The target is PTS sugar transporter subunit IIA from Eubacteriales.

Target sequence: MMDIASVLKKDRIILDLDAKDKNEALAKLTDLLFESGALNDKDAFLGDVLSREEISTTGIGNGIAIPHGKSLSVKETTVAIGRLKNETEWESVDGKPVKLVVLLAVNEADKTGVHVKLLSNMARKLASEENCKRLLDAKDADEIIKIFGE

Starting minibinder: MSKDLENILEEKGEAFIKEIRKWERQNGRPINGKDFEDIFTEFVKEYREENPDVSDEDFKAVAIVFALVLVP

Predicted structure:
């Protein structure tokens, strides 16, 4: 089973992300993916993410959002995680602001089924209100990775 | 329960993708956000109706995957 913990890297996790709004948060997380070698073209990937945000709500409740982009610009399917310094307005199913952003970057060439298993693992972890609280309270990137790997 | 969820997601995910492809063939154009959202909303509603004993947590997990995995 492809596990979100197996694709997480510490250099793609930031726990004190300063962003004034959703678009800045997404841009900074995209920069993090690019600087860590995940993207061929950060502007193209960010464009794909922002276009996807127009389709539906990515805030899943409990202070968490899962924006995503599927793009040829992604070298390998991965995630970037940002915990925001301040809660940020974000379209969310519970109508509340977001503080943790899990940006999913999907390689467009990935075959059906591989990223489904990754996403199902992630969804099980994030459907738990207790796990969401633990992620929001995590002390460092290692704890974030540990929670996703349990 | 998590094993049951994986089987449901694999089975229903494929069915949802086929529904999107069917829509695109019938309409002669790529699906857009509103049309996708309508199909997605109905698909999740049908899932809940067929699985009334599914916990709120498991339903939330399924809804998350449908929103995230099955959007082009």
């Amino acid at each position: 089973m492809m596990d979100i913990a197996s694709v997480l890297k510490k250099d793609r996790i930031i726990l004190d992300l300063d962003a004034k709004d959703k678009n800045e948060a997404l841009a900074k997380l995209t920069d993090l993916l690019f600087e860590s070698g995940a993207l061929n073209d950060k502007d193209a990937f960010l464009g794909d993410v922002l276009s996807r945000e127009e389709i539906s709500t990515t805030g899943i409740g409990n202070g968490i959002a899962i924006p995503h982009g599927k793009s040829l610009s992604v070298k390998e399917t991965t995630v970037a995680i940002g915990r925001l310094k301040n809660e940020t307005e974000w379209e969310s199913v519970d109508g509340k602001p977001v503080k943790l952003v899990v940006l999913l970057a999907v390689n467009e060439a990935d075959k059906t089924g591989v990223h489904v298993k990754l996403l199902s693992n992630m969804a099980r972890k994030l459907a738990s209100e207790e796990n969401c609280k633990r992620l929001l309270d995590a002390k460092d990137a290692d704890e974030i990775i540990k929670i996703f790997g349990e | 329960m998590s094993k049951d969820l994986e089987n449901i997601l694999e089975e229903k995910g494929e069915a949802f993708i086929k529904e999107i492809r069917k829509w695109e063939r019938q309409n002669g154009r790529p699906i857009n956000g509103k049309d996708f959202e309508d199909i997605f909303t109905e698909f999740v509603k049908e899932y809940r109706e067929e699985n009334p004993d599914v916990s709120d947590e498991d339903f939330k997990a399924v809804a998350i995957v449908f929103a995230l995995v099955l959007v082009p």

No experimental data stand behind the structures or binding outcomes here; both are computed predictions.

Trial 1 makes E57L/V69I in the binder's third helix. The starting design, our baseline, cannot be placed reliably on the target, so neither old residue has known contacts. The variant is predicted to be affinity-preserving, and the baseline stays. Removing a charge and adding hydrophobic bulk leaves the placement unresolved.

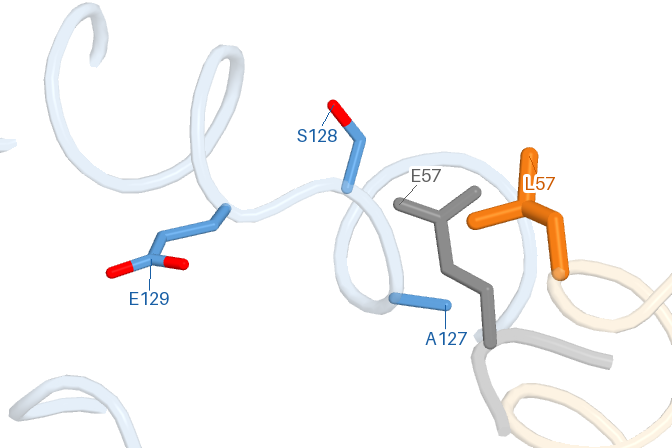
E57L near target A127, S128 and E129, with the old side chain gray, the new one orange and target residues blue. Dashes in these pictures mark polar contacts in a single prediction; the text follows the consensus of the predictions, so the two can differ.

Trial 2 tries E6F in the first helix, where the glutamate has no assignable partner. Against the baseline, predicted binding gives the advantage to the baseline. The aromatic variant has no dependable pose either, so contacts cannot explain the loss.

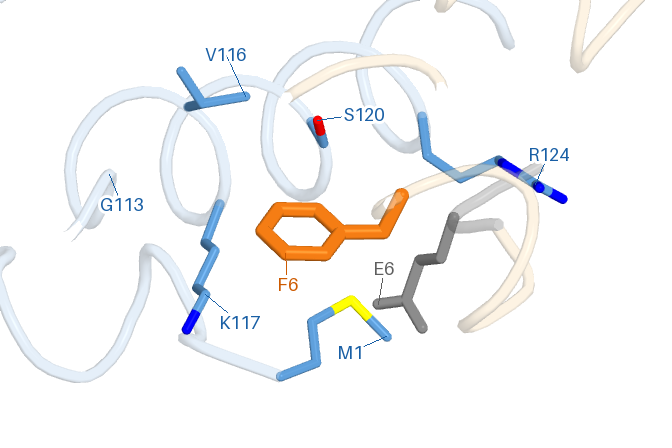
E6F with target V116, K117, S120 and R124.

Trial 3 combines F36M in the second helix with the charge reversal E57K, again at positions without established contacts. For the binder in complex with the target, this is a predicted affinity-reducing change. The docking remains uncertain, and the cost cannot be assigned to either replacement.

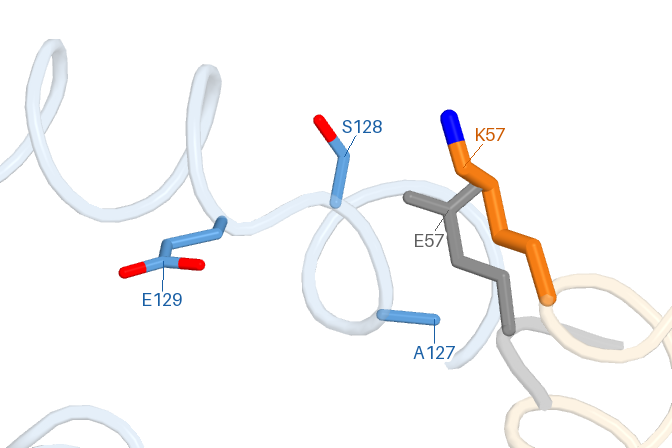
E57K beside target A127, S128 and E129.

Trial 4 makes P72L at the binder's C-terminus, just beyond the third helix, where the proline has no defined contacts. The variant is predicted to be strongly affinity-enhancing and becomes the baseline. The binder now settles into a credible pose, with L72 lying against target T112, H115, V116 and L119 and its backbone hydrogen-bonding to target K70 and T112. Leucine probably supplies a nonpolar anchor on this target helix, while removing the proline ring frees the backbone to fit.

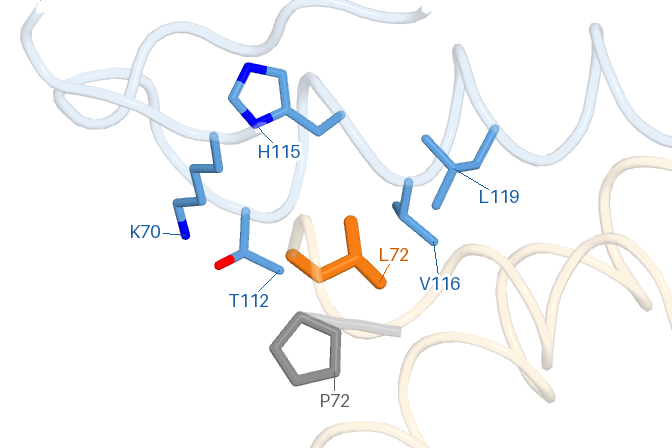
P72L, with the binders superimposed, among target K70, T112, H115, V116 and L119.

Trial 5 makes E6V/L72R. In the baseline, E6 hydrogen-bonds to target N121 and rests against N121 and R124, while L72 holds the patch around target V116. In predicted binding, the baseline has a large advantage. The variant has no reliable pose. Valine cannot make the glutamate's hydrogen bond, and arginine brings charge to a largely nonpolar site near target K70; either could be responsible.

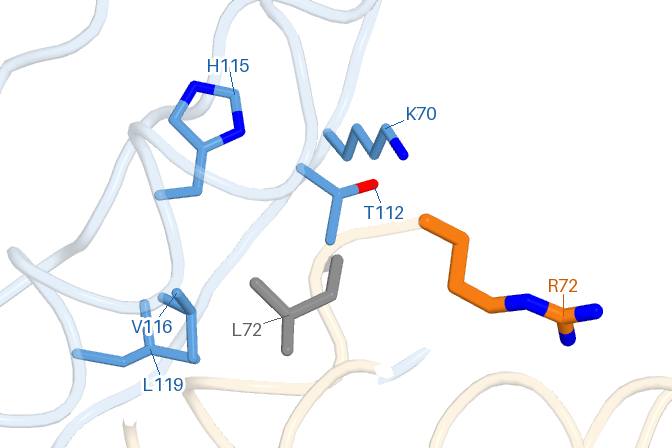
L72R, with the binders superimposed, beside target K70, T112, H115, V116 and L119.

Trial 6 pairs L9T with A61V. L9, in the first helix, sits against target S120, and A61, in the third, only grazes target A123, R124 and A127. In the modelled complex this is a strongly affinity-reducing change, and the placement becomes uncertain. Both new residues are beta-branched and less favorable in helices, which may matter as much as lost leucine surface or crowding at 61.

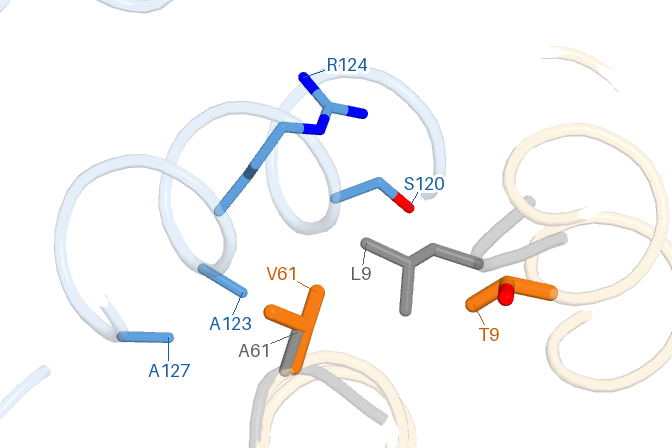
L9T/A61V with target S120, A123, R124 and A127.

Trial 7 makes A67H/L72E. A67, in the third helix, lies at the edge of contact with target S56, T57 and H68, and L72 is the terminal anchor. The variant is predicted to be strongly affinity-lowering. H67 meets target T57 and hydrogen-bonds to its backbone, while E72 hydrogen-bonds to target H115 but leaves the leucine's other partners. The binder shifts, and L9 and E10 lose their packing on the target helix. The new polar contacts apparently cannot repay the lost packing, though neither replacement is tested alone.

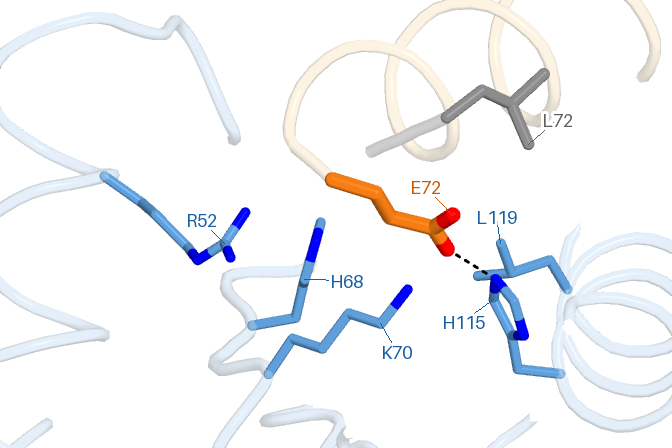
L72E, with the binders superimposed, near target R52, H68, K70, H115 and L119.

Trial 8 tests E10Y/V71W. Binder E10 lies against target V116 and K117, forms a salt bridge with K117 and makes a backbone hydrogen bond to target S120. V71 nestles among target H68, K70, V106 and L119. The predicted comparison favors the baseline by a wide margin. No trustworthy pose survives. Tyrosine gives up the charge pair and tryptophan may overfill the valine's site, but the two effects cannot be separated.

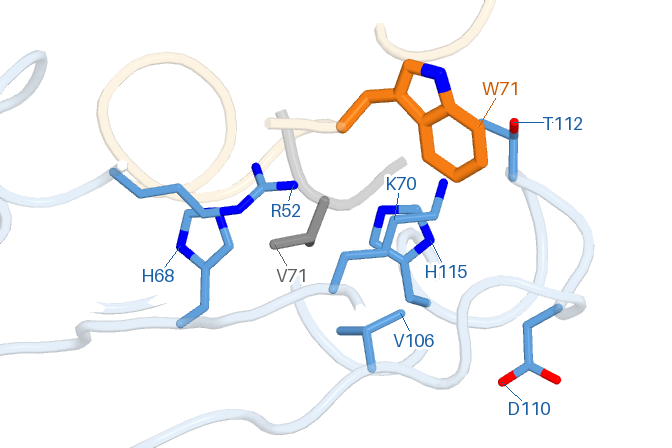
V71W with target H68, K70, V106, T112 and H115.

Trial 9 makes L9D/A61V, changing the leucine against target S120 and the alanine facing target A123. For the complex, this is predicted to be a strongly affinity-reducing change. Again the binder cannot be placed with confidence. Aspartate is a poor substitute for a packed helical leucine, but A61V is shared with trial 6 and could account for both results.

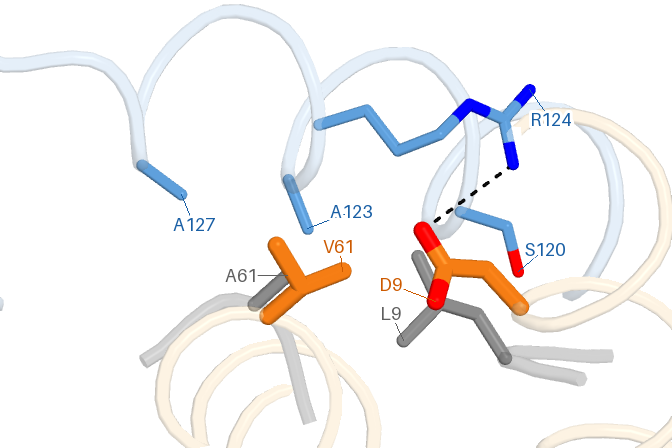
L9D/A61V near target S120, A123, R124 and A127.

Trial 10 makes V65N, at a third-helix position that only brushes target L119, S120 and A123. The variant is predicted to be affinity-preserving and is not carried forward. N65 is just as peripheral. Nearby, binder V69 gains target L119 and V71 gains target G69, while L68 and L72 give up some contacts. Position 65 probably tolerates a polar group because it contributes little packing.

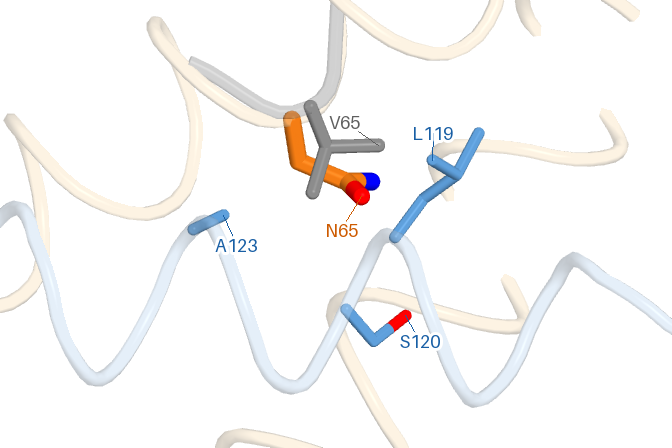
V65N facing target L119, S120 and A123.

Trial 11 tries L70F near the end of the third helix. The leucine leans on target I55, and its backbone hydrogen-bonds to target R52. Predicted binding gives the baseline a large advantage. F70 keeps both interactions, so the local contacts do not explain the drop. Elsewhere, binder E10 loses its salt bridge, V71 leaves target L119, and L72 loses its hydrogen bond to target T112. The larger ring may nudge the whole binder out of register.

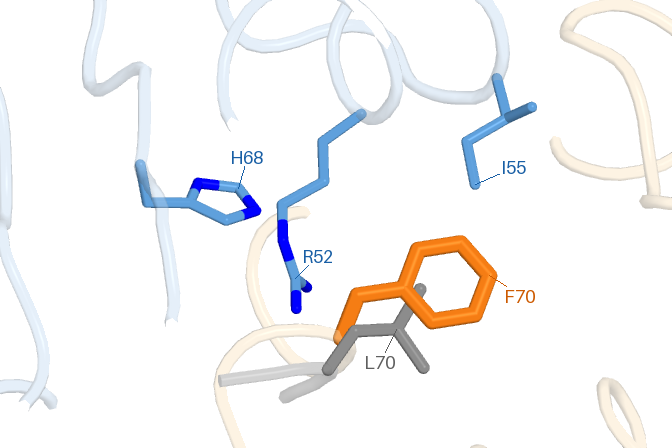
L70F with target R52, I55 and H68.

Trial 12 combines F36R with L70V. Binder F36 covers target I55 and S56, and L70 also meets I55. In complex with the target, the pair is a predicted affinity-reducing change. R36 hydrogen-bonds to the backbone of I55 instead of packing there, and V70 only skims target R52 and H68. Binder V65 and V69 gain contacts, but the E10 salt bridge and some L68 and V71 packing disappear. Stripping the hydrophobic cover from I55 is a plausible cost of the two together.

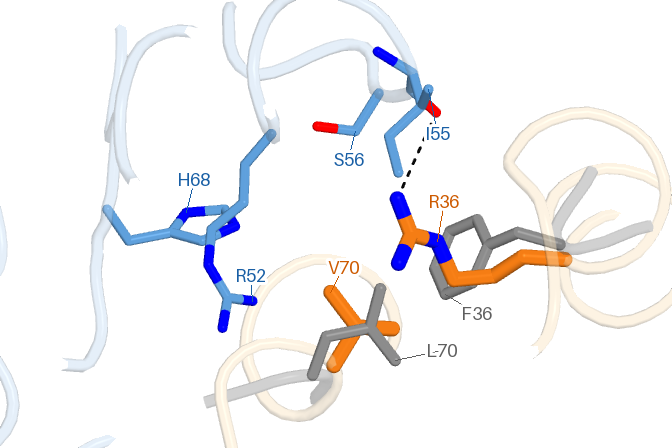
F36R/L70V around target R52, I55, S56 and H68.

Trial 13 makes E6K, reversing the charge of the binder residue that contacts target N121 and R124. The variant is predicted to be strongly affinity-lowering. K6 loses both partners and is left with a glancing contact to target M1. With R124 and K117 on this face of the target, a lysine is probably repelled where glutamate is welcome.

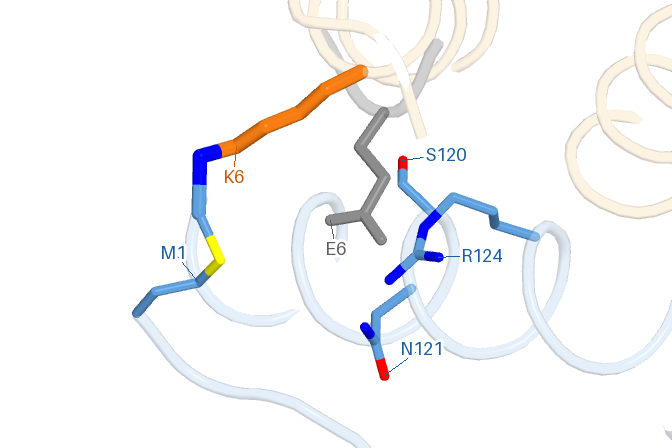
E6K with target M1, S120, N121 and R124.

Trial 14 makes L9R/E14F in the first helix, where L9 touches target S120 and E14 touches target V116. Against the baseline, the variant is at a large predicted disadvantage. Its position on the target is undefined. More positive charge and less negative charge would suit this basic stretch poorly, although the individual contributions are unknown.

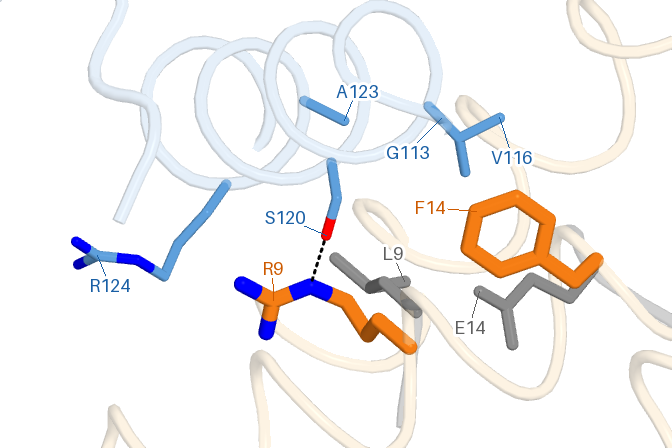
L9R/E14F near target V116, S120, A123 and R124.

Trial 15 pairs E57Q with A67I. Binder E57 rests on target A127 and S128, and A67 scarcely reaches target S56, T57 and H68. For the complex, this is a predicted affinity-enhancing change, and it becomes the baseline. Q57 keeps the same partners, and the I67 backbone now hydrogen-bonds to target R52 and H68. Binder L70 gives up its bond to R52, and E14 leaves target V116. Isoleucine may seat the helix better against the target loop, and glutamine may ease repulsion from target E129, but neither can be credited separately.

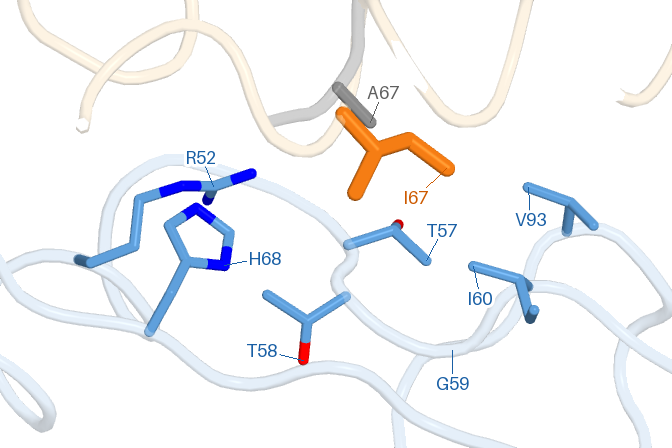
A67I with target R52, T57, T58, G59, I60, H68 and V93.

Trial 16 makes S2V in the binder's N-terminal loop, where the serine has no persistent target contact. The variant is predicted to be strongly affinity-lowering. The V2 backbone hydrogen-bonds to target R124, but the first helix moves: E6 and L9 shift toward target V116, giving up their packing on R124 and S120 respectively, and E10 loses its salt bridge. Serine often caps the start of a helix, so losing that cap could explain the rearrangement.

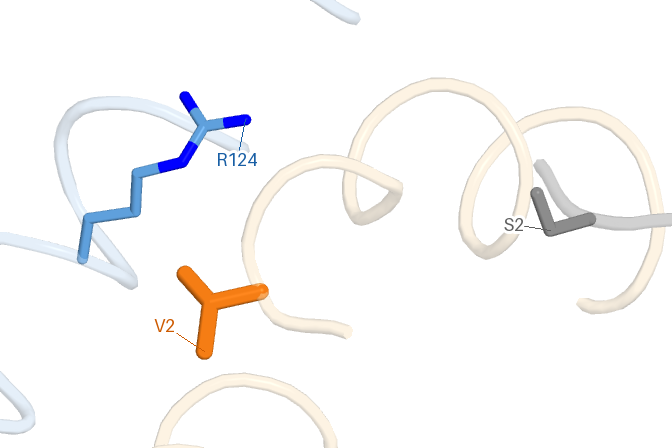
S2V, with the binders superimposed, beside target R124.

Trial 17 tests E6D/L72Y. In this baseline, binder E6 both lies against target R124 and forms a salt bridge with it, while L72 still anchors the C-terminus. Predicted binding gives the advantage to the baseline. D6 keeps the salt bridge without the packing. Y72 retains target V116 and L119, but its backbone bonds to target H115 instead of K70 and T112, and binder E10 loses its bond to target S120. Keeping charge and nonpolar surface seems insufficient when length and shape change.

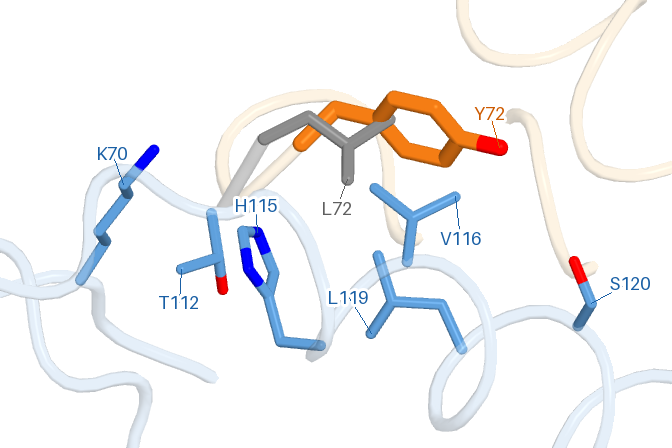
L72Y among target K70, T112, H115, V116, L119 and S120.

Trial 18 makes G33W in the second helix, where the glycine just approaches target I55. In the modelled complex this is a strongly affinity-reducing change. W33 does pack against target I55 and S56, but binder I67 loses its backbone bonds to target R52 and H68, and L70 regains the bond to R52. The bulky ring probably displaces the third helix, costing more than its own contacts return.

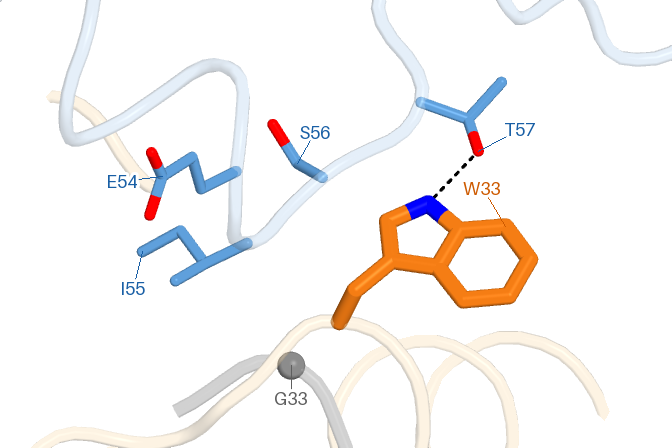
G33W next to target E54, I55, S56 and T57.

The best design is the variant from trial 15, carrying E57Q/A67I/P72L. It has a well-defined modelled interface and is predicted to bind far better than the start.

Final sequence: MSKDLENILEEKGEAFIKEIRKWERQNGRPINGKDFEDIFTEFVKEYREENPDVSDQDFKAVAIVFILVLVL

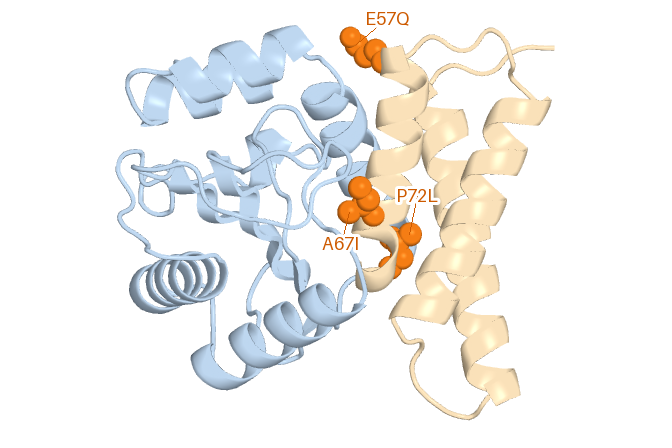
The final complex, with the target pale blue, the binder pale orange and the side chains that differ from the start as orange spheres.

For this target, the predictions favor a helix with an aliphatic face and a leucine at its end. L72 against target T112, H115, V116 and L119 is the clearest single gain. Binder V71 and L68 continue that surface across target H68 and L119, while A61 and I64 meet the region around target A123. Binder F36 and L70 cover target I55. I67, with its backbone bonds to target R52 and H68, is favored together with a neutral Q57, whereas position 65 tolerates asparagine.

Along the first helix, the predictions favor glutamates at 6 and 10 to pair with target R124 and K117, with L9 against target S120 and serine kept at 2. They disfavor lysine at 6 and large aromatic rings at 33 and 70. Less directly, since the evidence comes from paired replacements, they argue against charged or polar residues at 9 and 72 and extra bulk at 61 and 71. A new contact appears to be worth little here if it pulls either helix away from its existing partners.